Student: The target is soluble guanylate cyclase 89Da (Gyc89Da) from Drosophila melanogaster: MYGMLYESVQHYVQEEYGVDIWRKVCHIIDCKHNSFKTHQIYPDKLMPDIAEALSACTGESFDFCMNFFGRCFVRFFSNFGYDKMIRSTGRYFCDFLQSIDNIHLIMRFTYPKMKSPSMQLTNMDDNGAVILYRSSRTGMSKYLIGQMTEVAREFYGLEIKAYVIESQNDISGGTAGPIKLTDGPLTVIVKYRLDFD

The starting antibody Fv, numbered sequentially along each chain, is: VH: EVQLVESGGGLVQPGGSLRLSCAASGFTFSKYWMHWLRQVPGKGPVWVSRIYSDGTSKTYADSVRGRFTISRDNANNTLFLQMNSLRADDTALYFCARVYKGSWYFDYWGQGTPVTVSS VL: EIVLTQSPVTLSVSPGERVTLSCRASQSVDSYLAWYQQKLGQGPRLLIYKASTRATDIPARFSGSGSETEFTLTISSLQSEDFAVYYCQQYDYWPYTFGQGTKLEIK

Here is the predicted structure of the unmutated complex.
């Protein structure tokens, strides 16, 4: 993952939980980074490792920590101009949902090594939406829920309830799942329901 | 001066309910995380529950999860603990305590309200 | 969870004496340890945090030291108002826990 994701985590962990908590988290995971470089690639494993350490320090669940990190990234958007990009997708939250894959394509001009998920709006009504998510990464469902919930709130004034209704080849929790196969990497497929308030 | 005043304790039968209140004054209540702790005479305090300054996260000790609910009213500077399905081992002196966001020790405590669960 | 063991359990002393109270953790808590004083009928009062930093309005006769697993609270010249129960608390790892207390009583 690019360093901008970890910059958002560091910033909001320090703001919400304090500098001493961030130092404890870094000690637990043996993190040698004083700061993250926005355009540098860091291991994907670092995100769940930070979440597990934060969980151990604060008593929040791993899933809460991952959701919080998703919200942190959305709050951090103004530092990279993505707040303006989101506002340009249209007047309604579903306009944003239909535009997510295009937003990721635009971001690849700045972040050419970005591994973005595919996110397809498959159903929409007055009460909510369904998103079909495809990725090579496992364990990201709560992070994504945090992102979608925060975008809806911050940019559209909309309270949503987001949850998984179907998943394939995904794991839950902060640990790497068991090595399932010698067949190579599997595509993670998750169907999200978003209920609008 | 900072003050925390607990109330709502009393004698209750097992399986019963109580609602504790903590009235806060002398500080900006909405900037502080609030906790409930309890203490059996002759023993150290034991943490019970936590609520964030804006009320968005609530955390409970395993011994009370599902039975106790923490809440706050920032407009009226009041912290609450709804205690349901009370057991004899919930008998203790209950304190509210203040933590400033980013601090993890309890800088001010109330005087406590006694809860006795007995048949 | 991290167990804090305080010693002695009870200490009988006279005013003016120097007293030292111990707190031992079952595993390292770095310097994330606080000390509290509790008088009869009152809530605890924060004395020391981060092992050695005095809280606001705490008299200089109270001092804390130690790190990792071994911590001490020292009262350099005991006053009559210092007879109370003293607790240590760790805040390194969740759940944050307290010691069983040391009662400081008049000899």
């Amino acid at each position: 993952m690019y360093g901008m994701l970890y910059e958002s985590v560091q910033h909001y962990v320090q703001e919400e939980y304090g500098v001493d908590i961030w130092r404890k988290v870094c000690h637990i995971i043996d993190c040698k980074h004083n700061s993250f470089k926005t355009h540098q690639i860091y291991p994907d494993k670092l995100m769940p490792d930070i979440a597990e350490a934060l969980s151990a320090c604060t008593g929040e669940s791993f899933d809460f920590c991952m959701n919080f990190f998703g919200r942190c990234f959305v709050r951090f958007f103004s530092n990279f101009g993505y707040d303006k990009m989101i506002r340009s997708t249209g007047r309604y939250f579903c306009d944003f949902l239909q535009s997510i894959d295009n937003i990721h394509l635009i971001m690849r001009f700045t972040y050419p090594k970005m591994k973005s998920p595919s996110m397809q709006l498959t159903n929409m009504d007055d009460n909510g939406a369904v998103i079909l998510y495809r990725s090579s990464r496992t364990g990201m469902s709560k992070y994504l829920i945090g992102q979608m919930t925060e975008v809806a709130r911050e940019f559209y004034g909309l309270e949503i309830k987001a949850y998984v209704i179907e998943s394939q080849n995904d794991i839950s929790g902060g640990t790497a799942g068991p090595i399932k196969l010698t067949d190579g990497p599997l595509t993670v497929i998750v169907k999200y329901r978003l209920d609008f308030d | 001066e900072v003050q925390l005043v607990e109330s709502g304790g009393g004698l209750v039968q097992p399986g019963g309910s109580l609602r504790l209140s903590c009235a806060a004054s002398g500080f900006t209540f909405s900037k502080y995380w609030m906790h409930w702790l309890r203490q059996v005479p002759g023993k150290g305090p034991v943490w019970v529950s936590r609520i964030y300054s804006d009320g968005t996260s609530k955390t409970y000790a395993d011994s009370v999860r599902g039975r106790f609910t923490i809440s706050r009213d920032n407009a009226n500077n009041t912290l609450f603990l709804q205690m349901n399905s009370l057991r004899a081992d919930d008998t203790a002196l209950y304190f509210c305590a203040r933590v400033y966001k980013g601090s993890w020790y309890f800088d001010y405590w109330g005087q406590g309200t006694p809860v006795t669960v007995s048949s | 969870e991290i167990v804090l063991t305080q010693s002695p359990v009870t200490l009988s002393v006279s005013p003016g004496e120097r007293v030292t109270l111990s707190c031992r953790a079952s595993q390292s808590v770095d310097s994330y340890l606080a000390w509290y004083q509790q008088k009869l009928g009152q809530g605890p009062r924060l004395l020391i945090y981060k092992a050695s930093t005095r809280a606001t309005d705490i008299p200089a006769r109270f001092s804390g030291s130690g790190s990792e697993t071994e911590f001490t609270l020292t009262i350099s010249s005991l006053q009559s108002e210092d007879f109370a129960v003293y607790y240590c608390q760790q805040y390194d790892y969740w759940p944050y826990t307290f010691g069983q207390g040391t009662k400081l009583e008049i000899k």

Which site are we considering?

Tutor: A mostly helical target surface, including Glu16, Tyr17, Asp20, Ile21, Lys24 and Ile28, together with Ala56 through Glu60, and Phe64. Every structure and outcome we discuss is computed, not measured.

Student: The starting design has no reliable pose, so its contacts are unknown. Does mutating heavy-chain aspartate 54 to glutamate and lysine 58 to threonine, plus light-chain lysine 50 to glycine, damage binding?

Tutor: No, predicted binding stays equally poor, with no dependable pose to interpret. The start remains the working design.

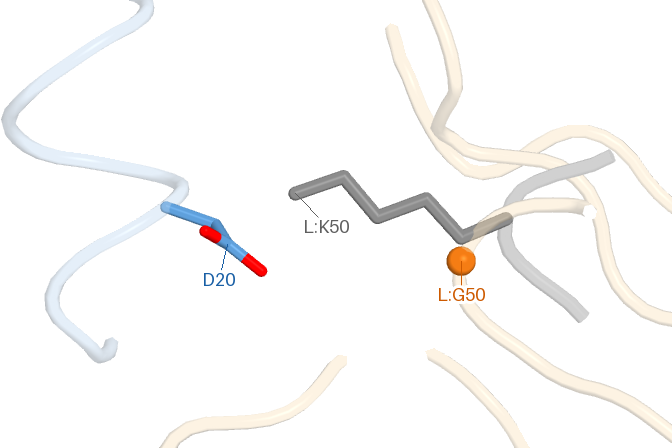
Light-chain lysine 50 to glycine is shown with target Asp20, the old side chain gray, the new orange and the target blue. Dashes in these pictures mark polar contacts in a single prediction; some don't hold up in repeat predictions, and the text doesn't count them.

Student: How does light-chain tyrosine 91 to tryptophan look for binding?

Tutor: Unremarkable, with the prediction just as poor. The larger ring yields no settled pose and is not kept.

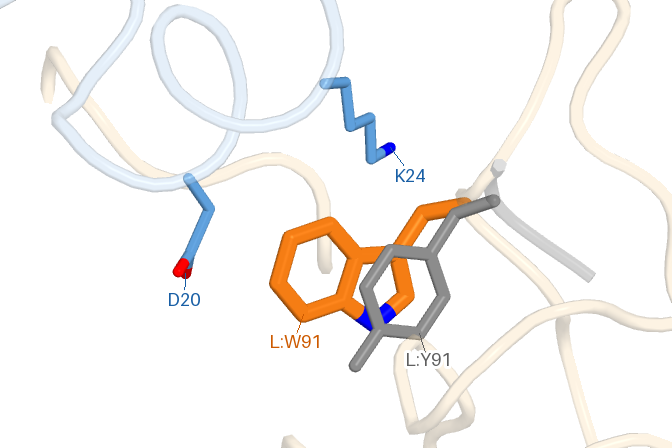
Light-chain tyrosine 91 to tryptophan is shown with target Asp20 and Lys24.

Student: Take heavy-chain serine 57 to arginine and serine 103 to histidine, with light-chain glutamine 89 to leucine. Is this mutant stronger or weaker?

Tutor: Far stronger in the prediction, and it becomes the working design. Heavy-chain Arg57 forms a salt bridge with target Glu60 and rests against target Phe64, while the other new residues make no lasting target contact. Arginine's charged tip and long stem plausibly suit that acidic and aromatic pair, though no mutation can take sole credit.

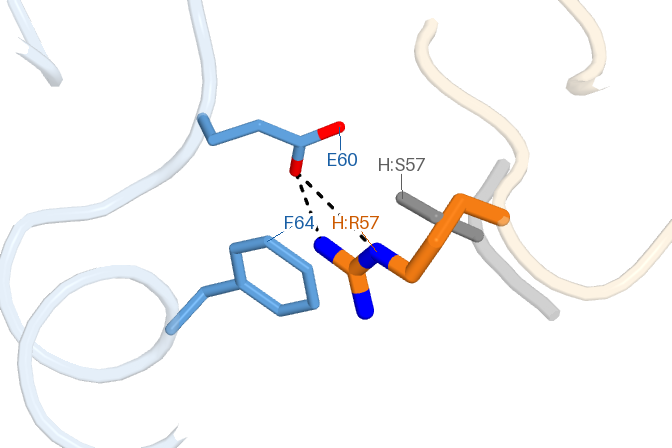
Heavy-chain serine 57 to arginine is shown with target Glu60 and Phe64.

Student: Besides those Arg57 contacts, heavy-chain Thr59 grazes target Gly59 and Glu60. Heavy-chain Trp104 lies against target Tyr17, Ile21 and Thr58, hydrogen-bonding to Tyr17's backbone. Light-chain Asp92's backbone bonds to target Lys24. Does mutating heavy-chain arginine 57 to tryptophan, threonine 59 to tyrosine and tryptophan 104 to arginine, plus light-chain aspartate 92 to glutamine, damage the interface?

Tutor: Yes, binding likely suffers greatly, so the working design stays. No reliable pose remains, perhaps because a salt bridge and a broad aromatic contact are removed together.

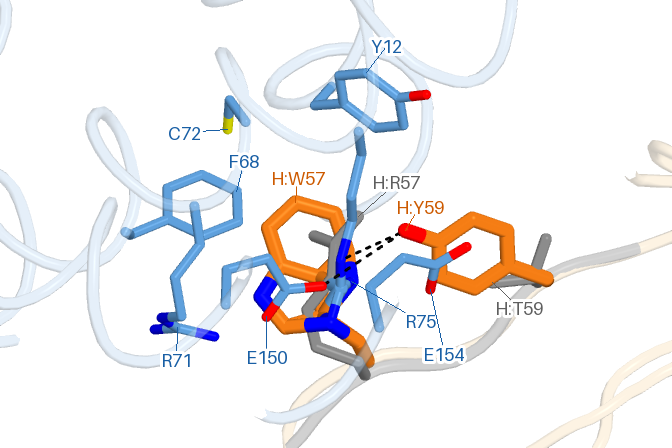
Heavy-chain arginine 57 to tryptophan and threonine 59 to tyrosine appear with target residues including Phe68, Arg71 and Glu150, the old binder overlaid on the new pose.

Student: Heavy-chain Gly102 brushes target Tyr17 and Gly18, and light-chain Tyr93 touches target Ile28. How do heavy-chain arginine 57 to tyrosine, glycine 102 to asparagine and tryptophan 104 to tyrosine look, with light-chain tyrosine 93 to methionine?

Tutor: Poor; predicted binding deteriorates sharply, the pose becomes uncertain, and nothing is kept. Tyrosine may replace neither arginine's charge nor tryptophan's breadth, although the other mutations could contribute.

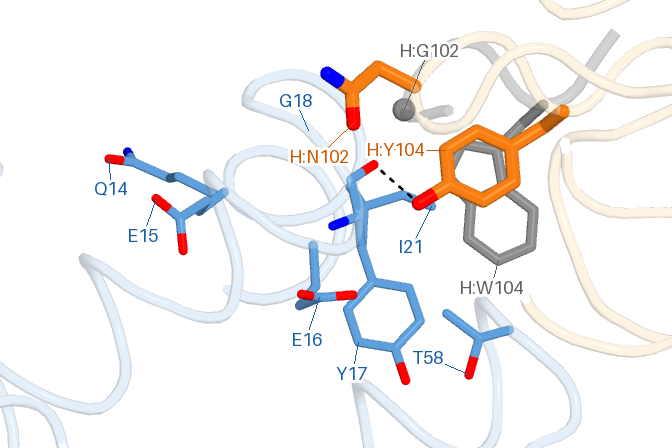
Heavy-chain tryptophan 104 to tyrosine and glycine 102 to asparagine appear with target residues including Tyr17, Gly18, Ile21 and Thr58.

Student: Heavy-chain Asp54, Thr56 and Lys58 lack steady target contacts, while light-chain Lys50 pairs with target Asp20 near target Arg23. Combine heavy-chain aspartate 54 to serine, threonine 56 to lysine, lysine 58 to threonine and threonine 59 to asparagine with light-chain lysine 50 to glycine. Stronger or weaker?

Tutor: Stronger, as modelled, and all five carry forward. Heavy-chain Asn59 hydrogen-bonds to target Glu60, which threonine only grazed. Light-chain Gly50 gives up the salt bridge but also the like-charge neighbor, and heavy-chain Tyr52 loses its hydrogen bond to target Tyr17. The amide's bond may explain the gain, but it is not isolated.

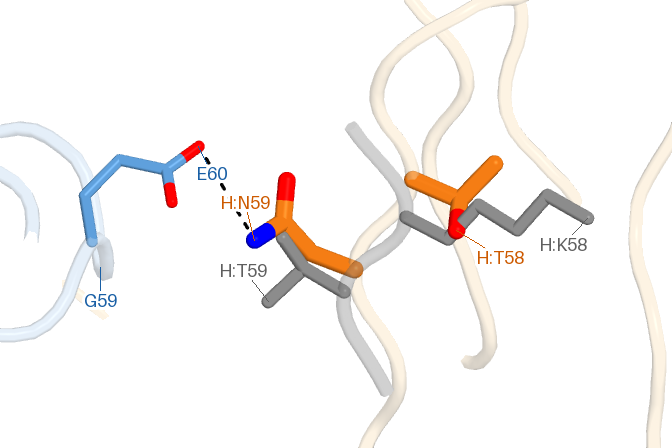
Heavy-chain threonine 59 to asparagine and lysine 58 to threonine appear with target Gly59 and Glu60.

Student: Heavy-chain Lys56 has no stable target partner. Does lysine 56 to histidine damage the interface?

Tutor: No, binding likely holds, and lysine stays. Histidine finds no partner either. Elsewhere, heavy-chain Tyr52 regains its bond to target Tyr17, heavy-chain Arg57 leans on target Glu60, and heavy-chain Lys101 forms a salt bridge with target Glu16. Light-chain Tyr96 loses its bond to target Cys57's backbone. These shifts apparently bring no net benefit.

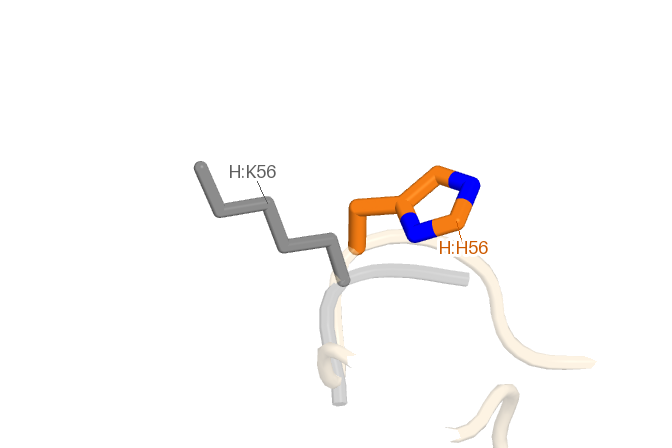
Heavy-chain lysine 56 to histidine is shown with no target residue near enough to draw.

Student: Neither heavy-chain Lys31 nor light-chain Gly50 engages the target. How do lysine 31 to serine and glycine 50 to lysine look?

Tutor: Unremarkable, with predicted binding about unchanged, so neither is kept. Light-chain Lys50 restores the salt bridge to target Asp20, but repulsion from target Arg23 may offset it.

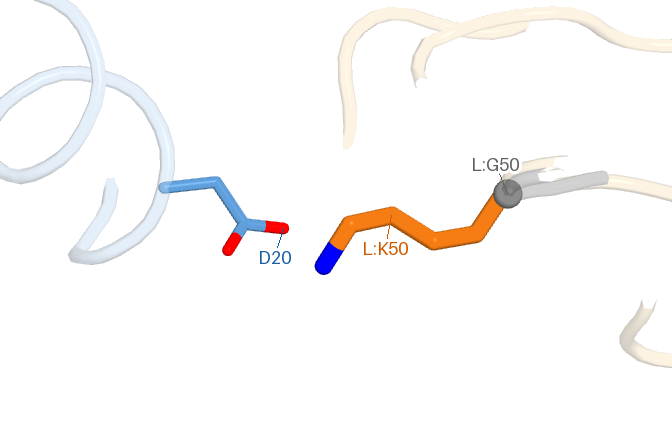
Light-chain glycine 50 to lysine is shown with target Asp20.

Student: Heavy-chain Tyr52 touches target Tyr17 and hydrogen-bonds to target Glu60. Light-chain Trp94 covers target Thr58 and Gly59 and shares a backbone hydrogen bond with target Ala56. Is a mutant taking heavy-chain tyrosine 52, heavy-chain tryptophan 104 and light-chain tryptophan 94 all to serine stronger or weaker?

Tutor: Far weaker by prediction, with no trustworthy pose, so the rings stay. Serine is probably too small to cover those surfaces, though we cannot tell which loss matters most.

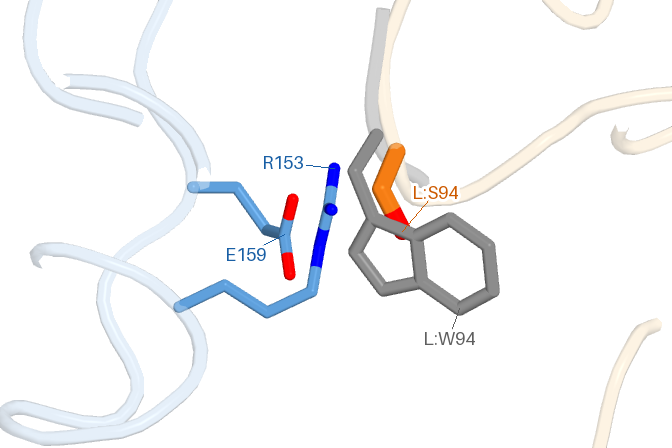
Light-chain tryptophan 94 to serine appears with target Arg153 and Glu159, the old binder overlaid on the new pose.

Student: Light-chain Leu89 has no steady target contact, and light-chain Tyr93 now meets target Ile28 and Ala56. Do leucine 89 to phenylalanine and tyrosine 93 to phenylalanine damage the interface?

Tutor: No, they likely benefit binding, and both join the working design. Light-chain Phe93 keeps only target Ile28, a fitting nonpolar partner. Light-chain Phe89 does not engage the target, and heavy-chain Trp33 loses contact with target Tyr17. The contacts do not explain the gain.

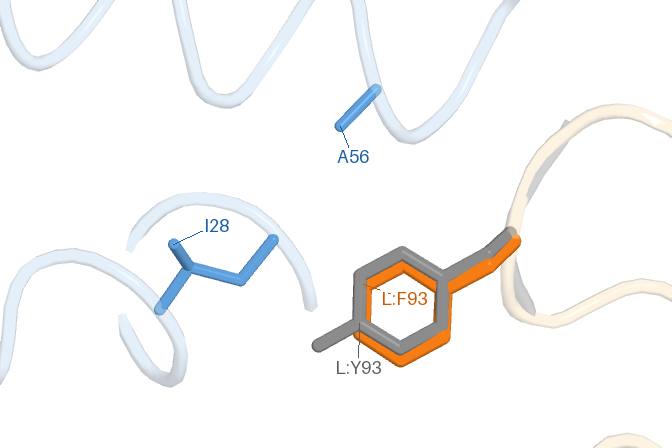
Light-chain tyrosine 93 to phenylalanine is shown with target Ile28 and Ala56.

Student: Heavy-chain His35 also lacks a target partner. How does histidine 35 to tyrosine look, with light-chain phenylalanine 89 to glutamine and phenylalanine 93 to tyrosine?

Tutor: Poor; computed binding deteriorates, and the working design stands. Light-chain Tyr93 still touches target Ile28, and the other two remain unengaged. Heavy-chain Trp33 and Tyr52 regain interactions with target Tyr17, and heavy-chain Arg57 leans on target Glu60, so added contacts need not mean improvement.

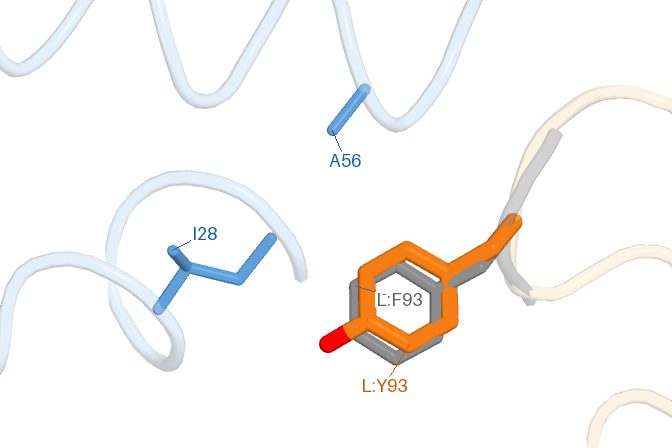
Light-chain phenylalanine 93 to tyrosine is shown with target Ile28 and Ala56.

Student: And light-chain phenylalanine 89 to glutamine alone, where the ring has no target partner: stronger or weaker?

Tutor: Weaker in the model, so phenylalanine stays. Glutamine makes no steady target contact either, which suggests an indirect effect. This position usually lies between the antibody's two domains, where a hydrophobic ring may support the binding loops.

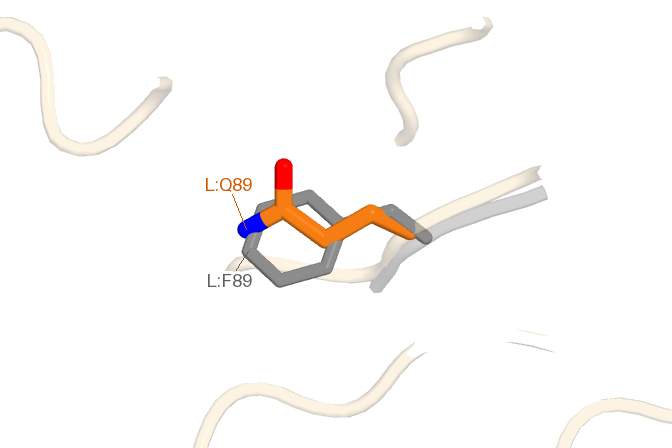
Light-chain phenylalanine 89 to glutamine is shown with no target residue near enough to draw.

Student: Heavy-chain Lys101 rests against target Glu16. Does lysine 101 to proline damage the interface, alongside light-chain glycine 50 to lysine and phenylalanine 89 to leucine, both at unengaged positions?

Tutor: Yes, binding likely suffers slightly, and none is kept. Proline loses the Glu16 contact, light-chain Lys50 again pairs with target Asp20 near Arg23, and leucine finds no target partner. Since that lysine seemed neutral earlier, proline or leucine is the likelier cause.

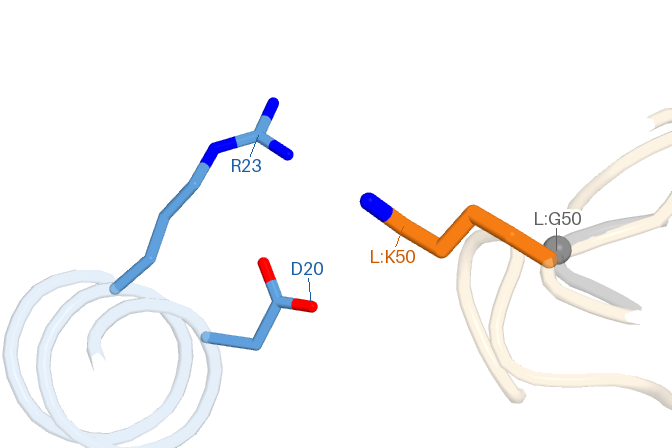
Light-chain glycine 50 to lysine is shown with target Asp20 and Arg23.

Student: Of light-chain Ser28, Phe89 and Phe93, only Phe93 steadily touches the target. How do serine 28 to glutamate, phenylalanine 89 to leucine and phenylalanine 93 to tyrosine look?

Tutor: Poor; predicted binding declines, so the mutant is dropped. Light-chain Tyr93 meets target Ile28 and Ala56, while the others make no lasting contact. Undoing the phenylalanine pair probably costs binding, though glutamate may contribute.

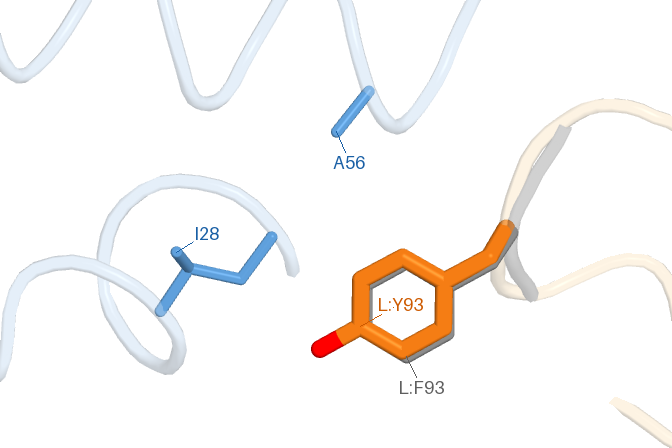
Light-chain phenylalanine 93 to tyrosine appears with target Ile28 and Ala56.

Student: Which design is best overall?

Tutor: The working design with both light-chain phenylalanines, which has a confidently modelled interface and is predicted to bind far better than the start: VH: EVQLVESGGGLVQPGGSLRLSCAASGFTFSKYWMHWLRQVPGKGPVWVSRIYSSGKRTNYADSVRGRFTISRDNANNTLFLQMNSLRADDTALYFCARVYKGHWYFDYWGQGTPVTVSS VL: EIVLTQSPVTLSVSPGERVTLSCRASQSVDSYLAWYQQKLGQGPRLLIYGASTRATDIPARFSGSGSETEFTLTISSLQSEDFAVYYCFQYDFWPYTFGQGTKLEIK

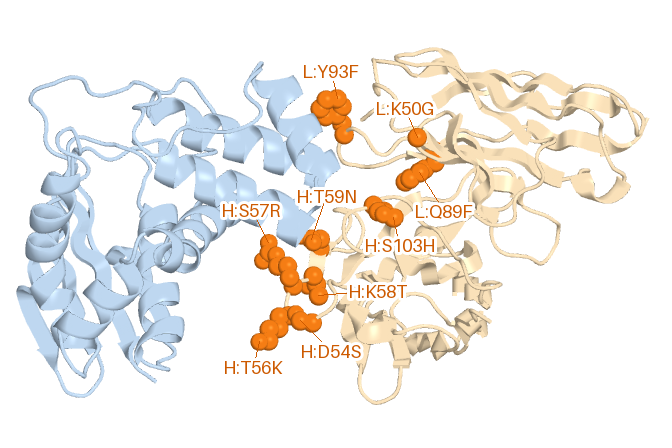
The whole complex shows the target pale blue, the binder pale orange and side chains differing from the start as orange spheres.

Student: What does this target want from a binder?

Tutor: The predictions favor surrounding target Glu60 with positive charges, heavy-chain Arg50 and Arg57, and hydrogen-bond donors, heavy-chain Tyr52 and Asn59. They also favor broad aromatics: heavy-chain Trp104 against target Tyr17, Ile21 and Thr58, light-chain Trp94 over target Thr58 and Gly59, and light-chain Phe93 on target Ile28. Light-chain Tyr32 lies against target Asp20 and Lys24, while light-chain Tyr91 and Tyr96 add hydrogen bonds.

At light-chain position 89 they prefer phenylalanine to glutamine even without target contact, whereas a salt bridge to target Asp20 shows no clear benefit. Above all, they argue against combinations that replace heavy-chain Trp104 along with heavy-chain Arg57 or the other central aromatics.